User: One tyrosine stands out at this site, on a short helix among the loops of the target, an iron-sulfur cluster biosynthesis family protein from Lactobacillus.

The target sequence is: MSNSETVNVNIKSAAADKVKNQVEDGQIVLLSLNDGSNKYSDVGGSCAAGSRFQFVILDKQDPDFSIEVENNAGLKIYTSPAEMQYLGNDLVVDVKNAAMSLSDDSGVIDGAMTINEYKPSDQ

The starting antibody Fv is: VH: QVQLVQSGAEVKKPGASVKVSCKASGFTFTYYGMHWVRQAPGQRLEWMGWILPKYDYTIYDAKFQGRVTITRDTSASTAYMELSSLRSEDTAVYYCARDGGGNPRLDVWGQGTLVTVSS VL: DIVMTQSPDSLAVSLGERATINCKSSQSLLLSGLTRNYLAWYQQKPGQPPKLLIYWASTRFSGVPDRFSGSGSGTDFTLTISSLQAEDVAVYYCKQNLRPQTFGGGTKVEIK

Predicted complex (target, then binder):
Amino acid sequence: MSNSETVNVNIKSAAADKVKNQVEDGQIVLLSLNDGSNKYSDVGGSCAAGSRFQFVILDKQDPDFSIEVENNAGLKIYTSPAEMQYLGNDLVVDVKNAAMSLSDDSGVIDGAMTINEYKPSDQ
Amino acid sequence: QVQLVQSGAEVKKPGASVKVSCKASGFTFTYYGMHWVRQAPGQRLEWMGWILPKYDYTIYDAKFQGRVTITRDTSASTAYMELSSLRSEDTAVYYCARDGGGNPRLDVWGQGTLVTVSS
Amino acid sequence: DIVMTQSPDSLAVSLGERATINCKSSQSLLLSGLTRNYLAWYQQKPGQPPKLLIYWASTRFSGVPDRFSGSGSGTDFTLTISSLQAEDVAVYYCKQNLRPQTFGGGTKVEIK
């Protein structure tokens, strides 16, 4: 992935504020691709056009997303091997024109990244 | 220098297994994914699967699922590919290749290992 | 599986002339909503392993001469060698990087 021991993301202050406003103590965050390949692909609703990277907020860690993403925002962020296929080095999450964007060492990956909370059914 | 050195050529009979090694040097083994790709004589390159050595996660192409096992020994900076139930169609040069960043930039390749399967 | 189709199968080009290699995927390699095409080009010279030339459809890998360029989006991609050199005699492969990963059939480039 990168030239470092870990996957790392630099979350700019405006983006960090957006994510932290939605994350409660003890919750974790997944860096997940909403492309139909995982159970979080429909989080946040409906027939969203196209694939999107998203931060998915959970109460409980998912063993399928066990790759730790180091970050400067003090968040417990995880991803999976599937997502790593689409990511380059030196990840950055920022807010540009009121939209949260994900980029790497070769530019923007997703200019309209979303934040969603996953609430499993009461069963 | 950054390199991948593979084990030597193998001659096998149908039904046998082969295990090819790929030793990394000049870079930190656990920082990069490792892919296996083969090429039969006169044929296209064929992706077999990959491993993330740090996490011991593997993904295989469906064509090889059930016959291929990709492993690693992190203390030896070495990846392995084992292919079982060999057939004559498995005669090929087998390559390991380093993933140079999380959208498979196969930027360093081993020299290749010829596996010949003959009755 | 995503099928990668290259054309032509072989190509003879005079030294210093332009070589153009086409690659077509059975599905878009630009995931809807993302900004990136998950397509790479590799060069394989006789008796050698492949070498990476281009990734993300158009990004030239470090150390690759600028006569090599990639273009295209979605399902149609092109590798261009703007001025063919003798050392460019090789087979060229496109490869898609989605799931599962697949290579094109290759295009052999020769000196005319």

How should I read the results?

Model: Every structure and binding change here is a computational prediction, not an observation. Numbering runs sequentially along each chain. Antibody residues are marked heavy-chain or light-chain, and the rest, including that tyrosine, Tyr86, are the target's. Each variant is compared with the reference, the best design so far.

User: What do heavy-chain tyrosine 32 to glutamine and tyrosine 55 to threonine do?

Model: Heavy-chain Tyr32 grazes the target's N-terminus, and heavy-chain Tyr55 rests against Ile67. The modelled interaction is about unchanged, so the reference stays. The glutamine brushes Ser4 and the threonine still reaches Ile67, suggesting that neither ring is essential in this pose.

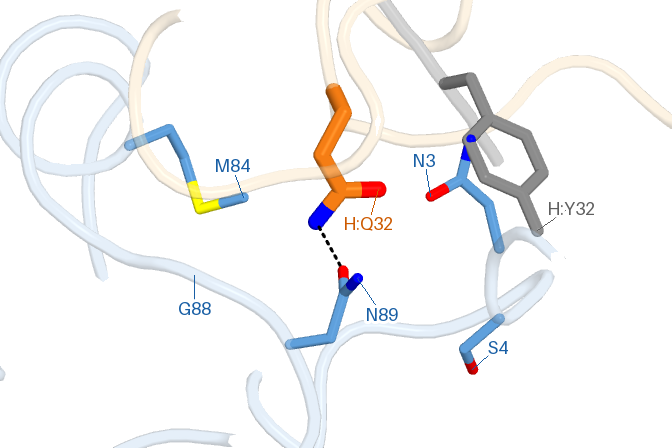
Heavy-chain tyrosine 32 to glutamine near Asn3 and Ser4, with the old binder overlaid on the new pose, the old side chain gray, the new orange and target residues blue. These views use one predicted model apiece and draw its polar contacts as dashes; the text counts only contacts that most of the models share.

User: And heavy-chain tyrosine 55 to aspartate, with light-chain threonine 35 to leucine?

Model: The tyrosine contacts Ile67, while the threonine hydrogen-bonds to the backbone of Val108 and Ile109. This variant comes out far behind in the prediction, with no reliable pose. A charge beside hydrophobic Ile67 could be responsible, as could leucine's bulk and missing hydroxyl.

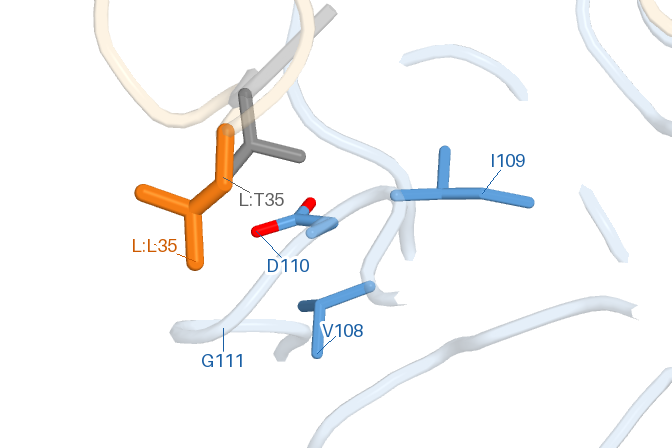
Light-chain threonine 35 to leucine, with Val108 through Gly111.

User: What about light-chain serine 32 to glycine and threonine 35 to glycine?

Model: The serine skims Gly50 and Ser51, and the threonine makes those backbone bonds. The modelled interaction gets stronger, and this becomes the reference. The pose shifts: both glycines touch only lightly, and several hydrogen bonds disappear, but heavy-chain Tyr55 gains Pro81, heavy-chain Tyr57 gains Ala82, and light-chain Arg36 bonds to Val108's backbone. Glycine's flexibility may let the antibody settle differently.

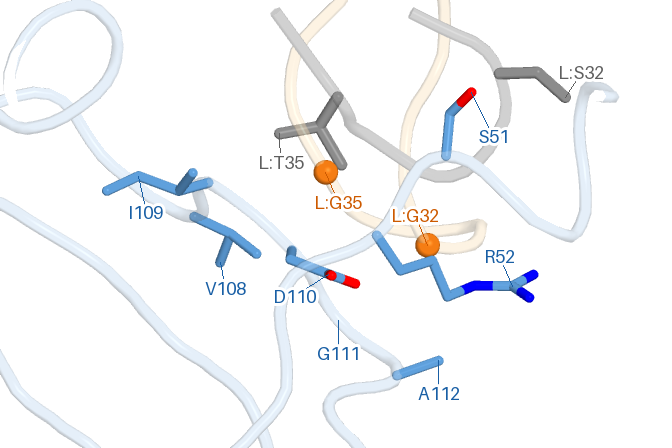
Light-chain serine 32 and threonine 35 to glycine, with Ser51, Arg52 and Val108 through Ala112.

User: Suppose we take heavy-chain asparagine 103 to serine and light-chain leucine 31 to aspartate?

Model: The asparagine hydrogen-bonds to Gln85, and the leucine lies against Ser51. The modelled interaction gets much weaker, and no dependable pose emerges. Serine may be too short for that bond, or aspartate may be costly to bury.

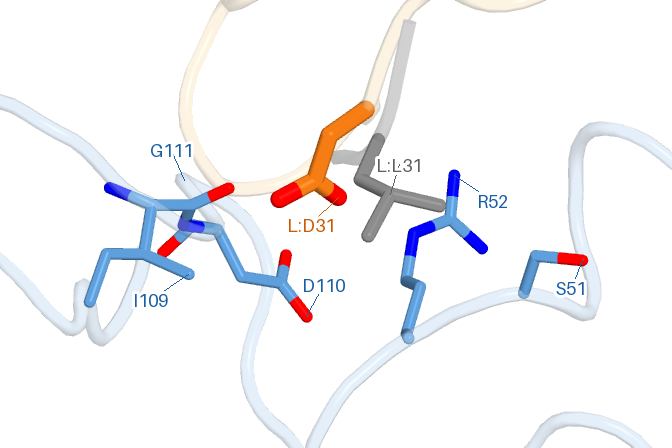
Light-chain leucine 31 to aspartate, overlaid on the earlier pose, near Ser51, Arg52 and Asp110.

User: How about heavy-chain tyrosine 55 to isoleucine with light-chain tyrosine 38 to asparagine?

Model: The first ring covers Ile67 and Pro81, and the second meets Tyr86. The prediction puts this pair far behind, without a trustworthy pose. Since threonine is tolerated at heavy-chain 55 in the earlier pose, I suspect the lost aromatic partner for Tyr86, though the mutations aren't separated.

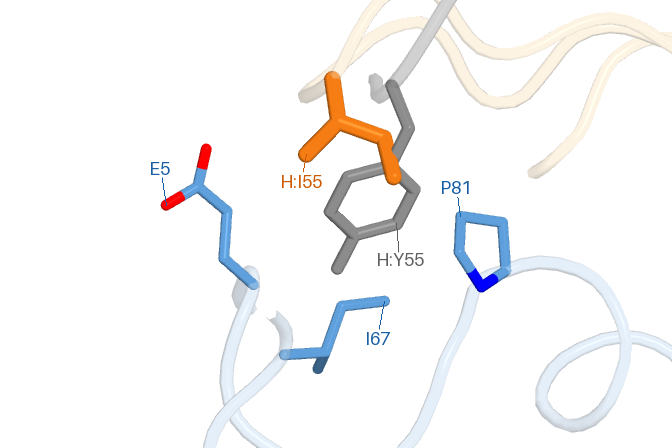
Heavy-chain tyrosine 55 to isoleucine, with Glu5, Ile67 and Pro81.

User: What happens with heavy-chain tyrosine 32 to phenylalanine and light-chain leucine 30 to lysine?

Model: The tyrosine just reaches Met1, and the leucine has no lasting target contact. The modelled interaction weakens sharply, leaving the pose uncertain. Such sparse contacts don't explain it.

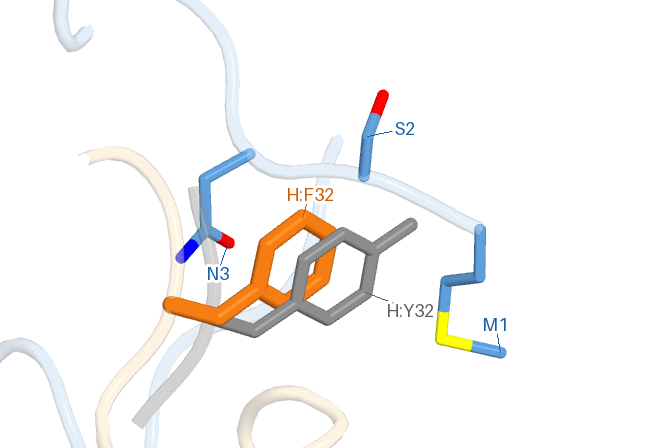
Heavy-chain tyrosine 32 to phenylalanine, overlaid on the earlier pose, near Met1, Ser2 and Asn3.

User: And heavy-chain glycine 100 to tryptophan with light-chain leucine 34 to valine?

Model: The glycine grazes Met1, and the leucine grazes Val108 and Gly111. The variant comes out level in the prediction, and the reference holds. Valine keeps the same faint contacts, while tryptophan only brushes Asn3, Asn89 and Asp105, so its bulk apparently finds little to grip.

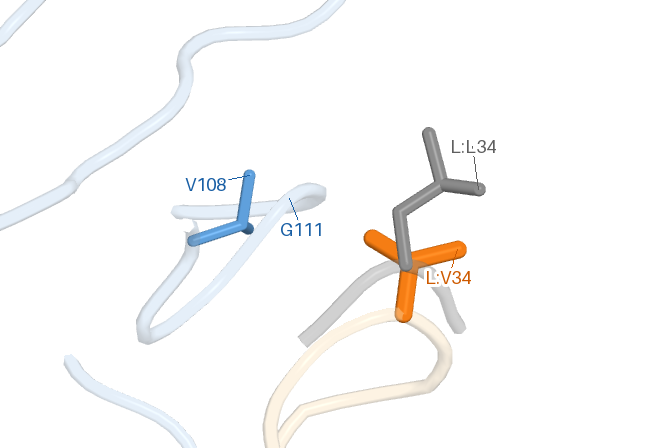
Light-chain leucine 34 to valine, with Val108 and Gly111.

User: What of heavy-chain glycine 100 to valine and light-chain glycine 33 to serine?

Model: The first touches Met1 lightly, and the second makes no consistent contact. This variant comes out ahead in the prediction and is the new reference. The serine sits against Ala112, its backbone bonding to Asp110 and to Gly111's backbone. The valine still only grazes Met1, though neighboring heavy-chain Gly101 gains a backbone bond there. A better fit between loops is plausible, and either mutation could contribute.

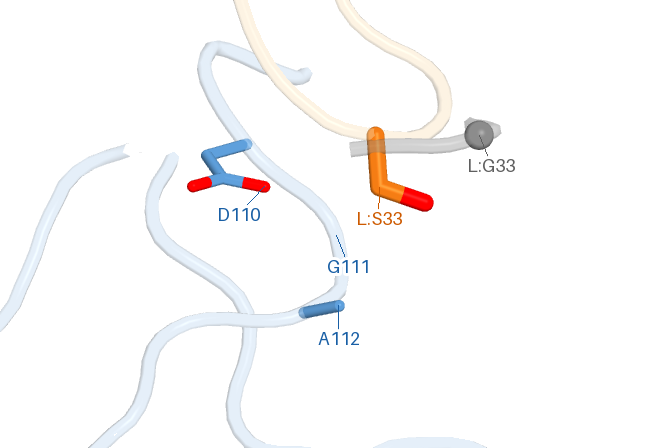
Light-chain glycine 33 to serine, with Asp110, Gly111 and Ala112.

User: How do heavy-chain tyrosine 31 to arginine and proline 104 to leucine fare?

Model: The tyrosine lies along Asn3, Ser4 and Glu5, while the proline has no regular contact. The modelled interaction gets weaker. Arginine forms a salt bridge with Glu5, and leucine adds no contact. An exposed charge pair may not repay the ring's lost packing, or the loop may miss proline's stiffness.

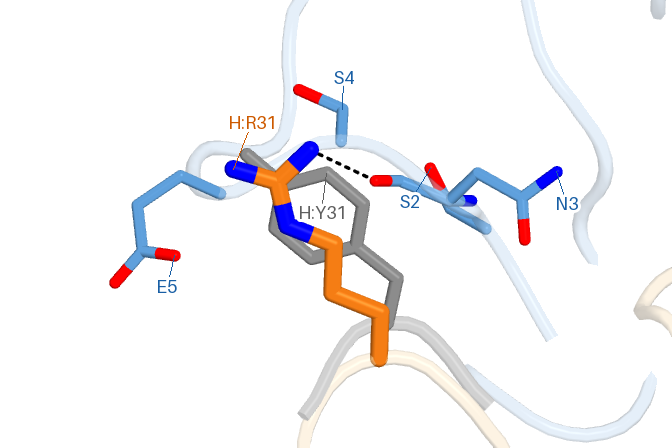
Heavy-chain tyrosine 31 to arginine, with Ser2 through Glu5.

User: And light-chain leucine 31 to proline with glycine 35 to proline?

Model: The leucine now contacts Ser51 and Tyr86, and the glycine skims Val108 and Ile109. In the prediction, the variant falls behind. The pose moves, the first proline keeps only Ser51, and the second loses touch. Light-chain Gly32 and Ser33 lose backbone bonds to Ser51 and Asp110, respectively, perhaps because proline restricts the loop's shape.

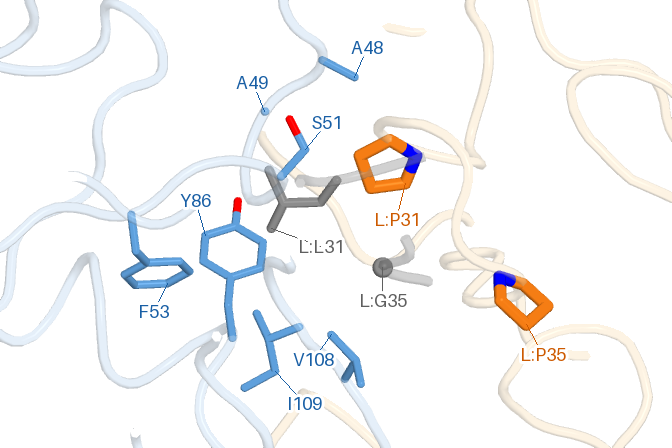
Light-chain leucine 31 and glycine 35 to proline, with Ser51, Tyr86, Val108 and Ile109.

User: What about heavy-chain tyrosine 32 to valine and light-chain arginine 36 to valine?

Model: The tyrosine brushes Met1 and Asn3. The arginine forms a salt bridge with Asp104 and bonds to the backbone of Gly107 and Val108. The modelled interaction gets far weaker. The heavy-chain valine loses contact, and the light-chain valine offers only a backbone bond to Val108. Losing arginine's charge and reach is the likeliest cause, though heavy-chain 32 may matter too.

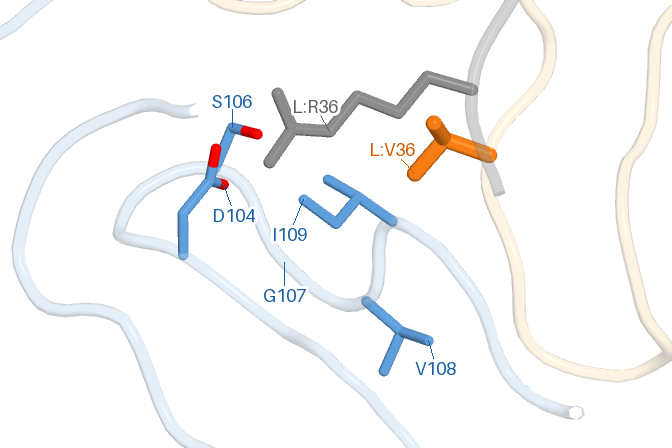
Light-chain arginine 36 to valine, with Asp104, Gly107 and Val108.

User: And light-chain leucine 29 to isoleucine with asparagine 97 to isoleucine?

Model: The leucine makes no persistent target contact, and the asparagine just reaches Tyr86. The pair comes out behind in the prediction. Light-chain Ile97 presses against Tyr86, while light-chain Ile29 stays clear of the target, so the contacts don't account for the drop.

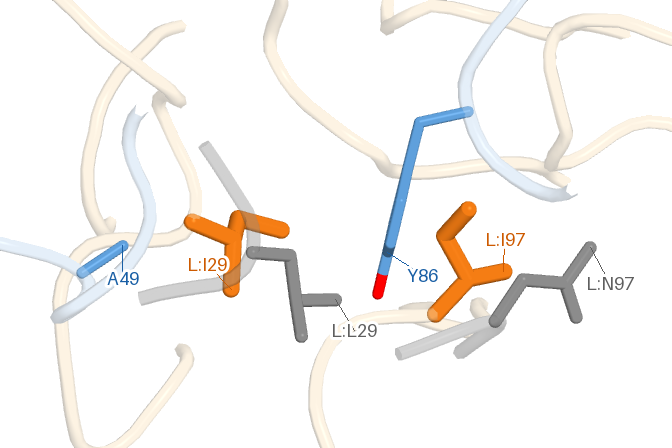
Light-chain asparagine 97 and leucine 29 to isoleucine, with Ala49 and Tyr86.

User: Where do heavy-chain tyrosine 31 to leucine and valine 100 to asparagine lead?

Model: The tyrosine spans Asn3 through Glu5, and the valine grazes Met1. The result is a weaker modelled interaction. Leucine retains only Asn3, asparagine loses contact, and light-chain Ser33 slips off Ala112. As with arginine at heavy-chain 31, the ring's broad surface may be missed.

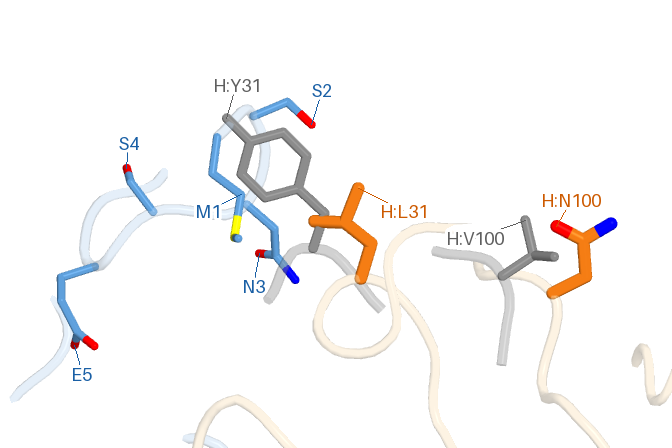
Heavy-chain tyrosine 31 to leucine and valine 100 to asparagine, with Met1 through Glu5.

User: What about heavy-chain leucine 52 to phenylalanine and glycine 101 to arginine?

Model: The leucine contacts Met1 and Pro81, and the glycine shares a backbone bond with Met1. The modelled interaction strengthens, making this the reference. Phenylalanine covers Pro81 and Met84. Arginine lies along Met84 and hydrogen-bonds to Asn89 and the backbone of Leu87 and Gly88. Light-chain Asn97 also gains a bond from its backbone to Tyr86. The ring and arginine's stem probably suit the helix's hydrophobic face, while arginine's tip supplies donors to the loop beyond.

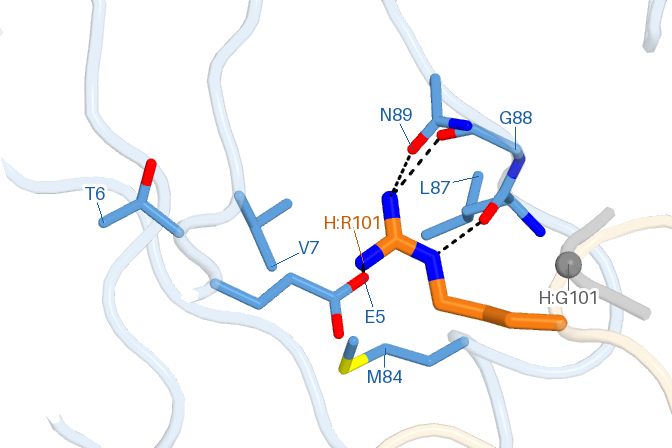
Heavy-chain glycine 101 to arginine, with Met84, Leu87, Gly88 and Asn89.

User: And light-chain glycine 35 to serine with asparagine 97 to serine?

Model: The glycine skims Val108 and Ile109, and the asparagine has that bond to Tyr86. This variant trails the reference in the prediction. Neither serine holds a contact, light-chain Ser33 loses its Asp110 bond, and heavy-chain Phe52 leaves Pro81. The lost bonds involve antibody backbone, which suggests altered loop shapes.

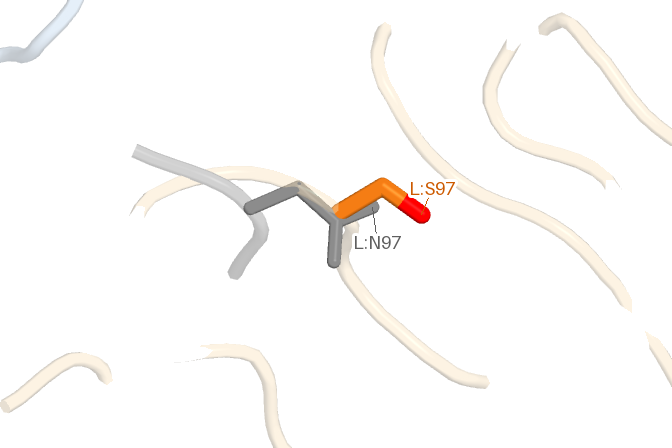
Light-chain asparagine 97 to serine, with no target residue near enough to draw.

User: Which design is best overall?

Model: The one combining heavy-chain Phe52, Val100 and Arg101 with light-chain Gly32, Ser33 and Gly35. It comes out far ahead of the start in the prediction, with a confidently modelled interface.

Its sequence is: VH: QVQLVQSGAEVKKPGASVKVSCKASGFTFTYYGMHWVRQAPGQRLEWMGWIFPKYDYTIYDAKFQGRVTITRDTSASTAYMELSSLRSEDTAVYYCARDVRGNPRLDVWGQGTLVTVSS VL: DIVMTQSPDSLAVSLGERATINCKSSQSLLLGSLGRNYLAWYQQKPGQPPKLLIYWASTRFSGVPDRFSGSGSGTDFTLTISSLQAEDVAVYYCKQNLRPQTFGGGTKVEIK

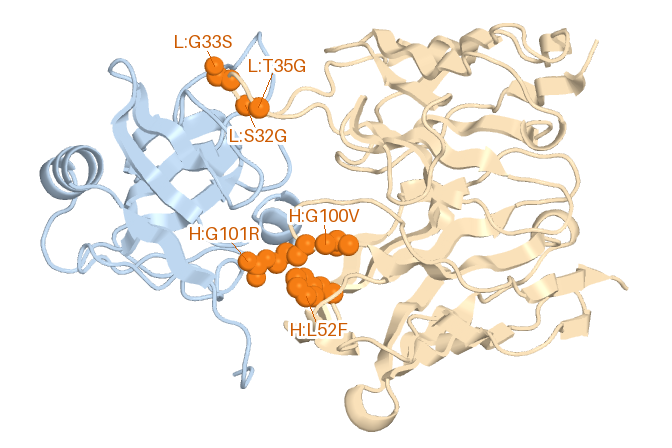
The final complex, with the target pale blue, the binder pale orange and side chains that differ from the start as orange spheres.

User: So what does this target want from a binder?

Model: Because the mutations come in pairs, individual roles are inferred. The predictions favor aromatic cover for Ile67, Pro81 and Met84 from heavy-chain Phe52, Tyr55 and Tyr57, with light-chain Leu31 and Tyr38 against Tyr86 and heavy-chain Tyr31 beside Glu5. They favor arginine at heavy-chain 101 for the loop after the helix and at light-chain 36 for Asp104, while light-chain Arg99 pairs with Asp35 from start to finish.

Small residues at light-chain 32, 33 and 35 appear to let the antibody's backbone bond with Ser51, Asp110 and Gly111. The predictions argue against prolines in that loop, aspartates in place of packing residues, trading away light-chain Arg36, Tyr38 or Asn97, and assuming that one new contact makes a better design.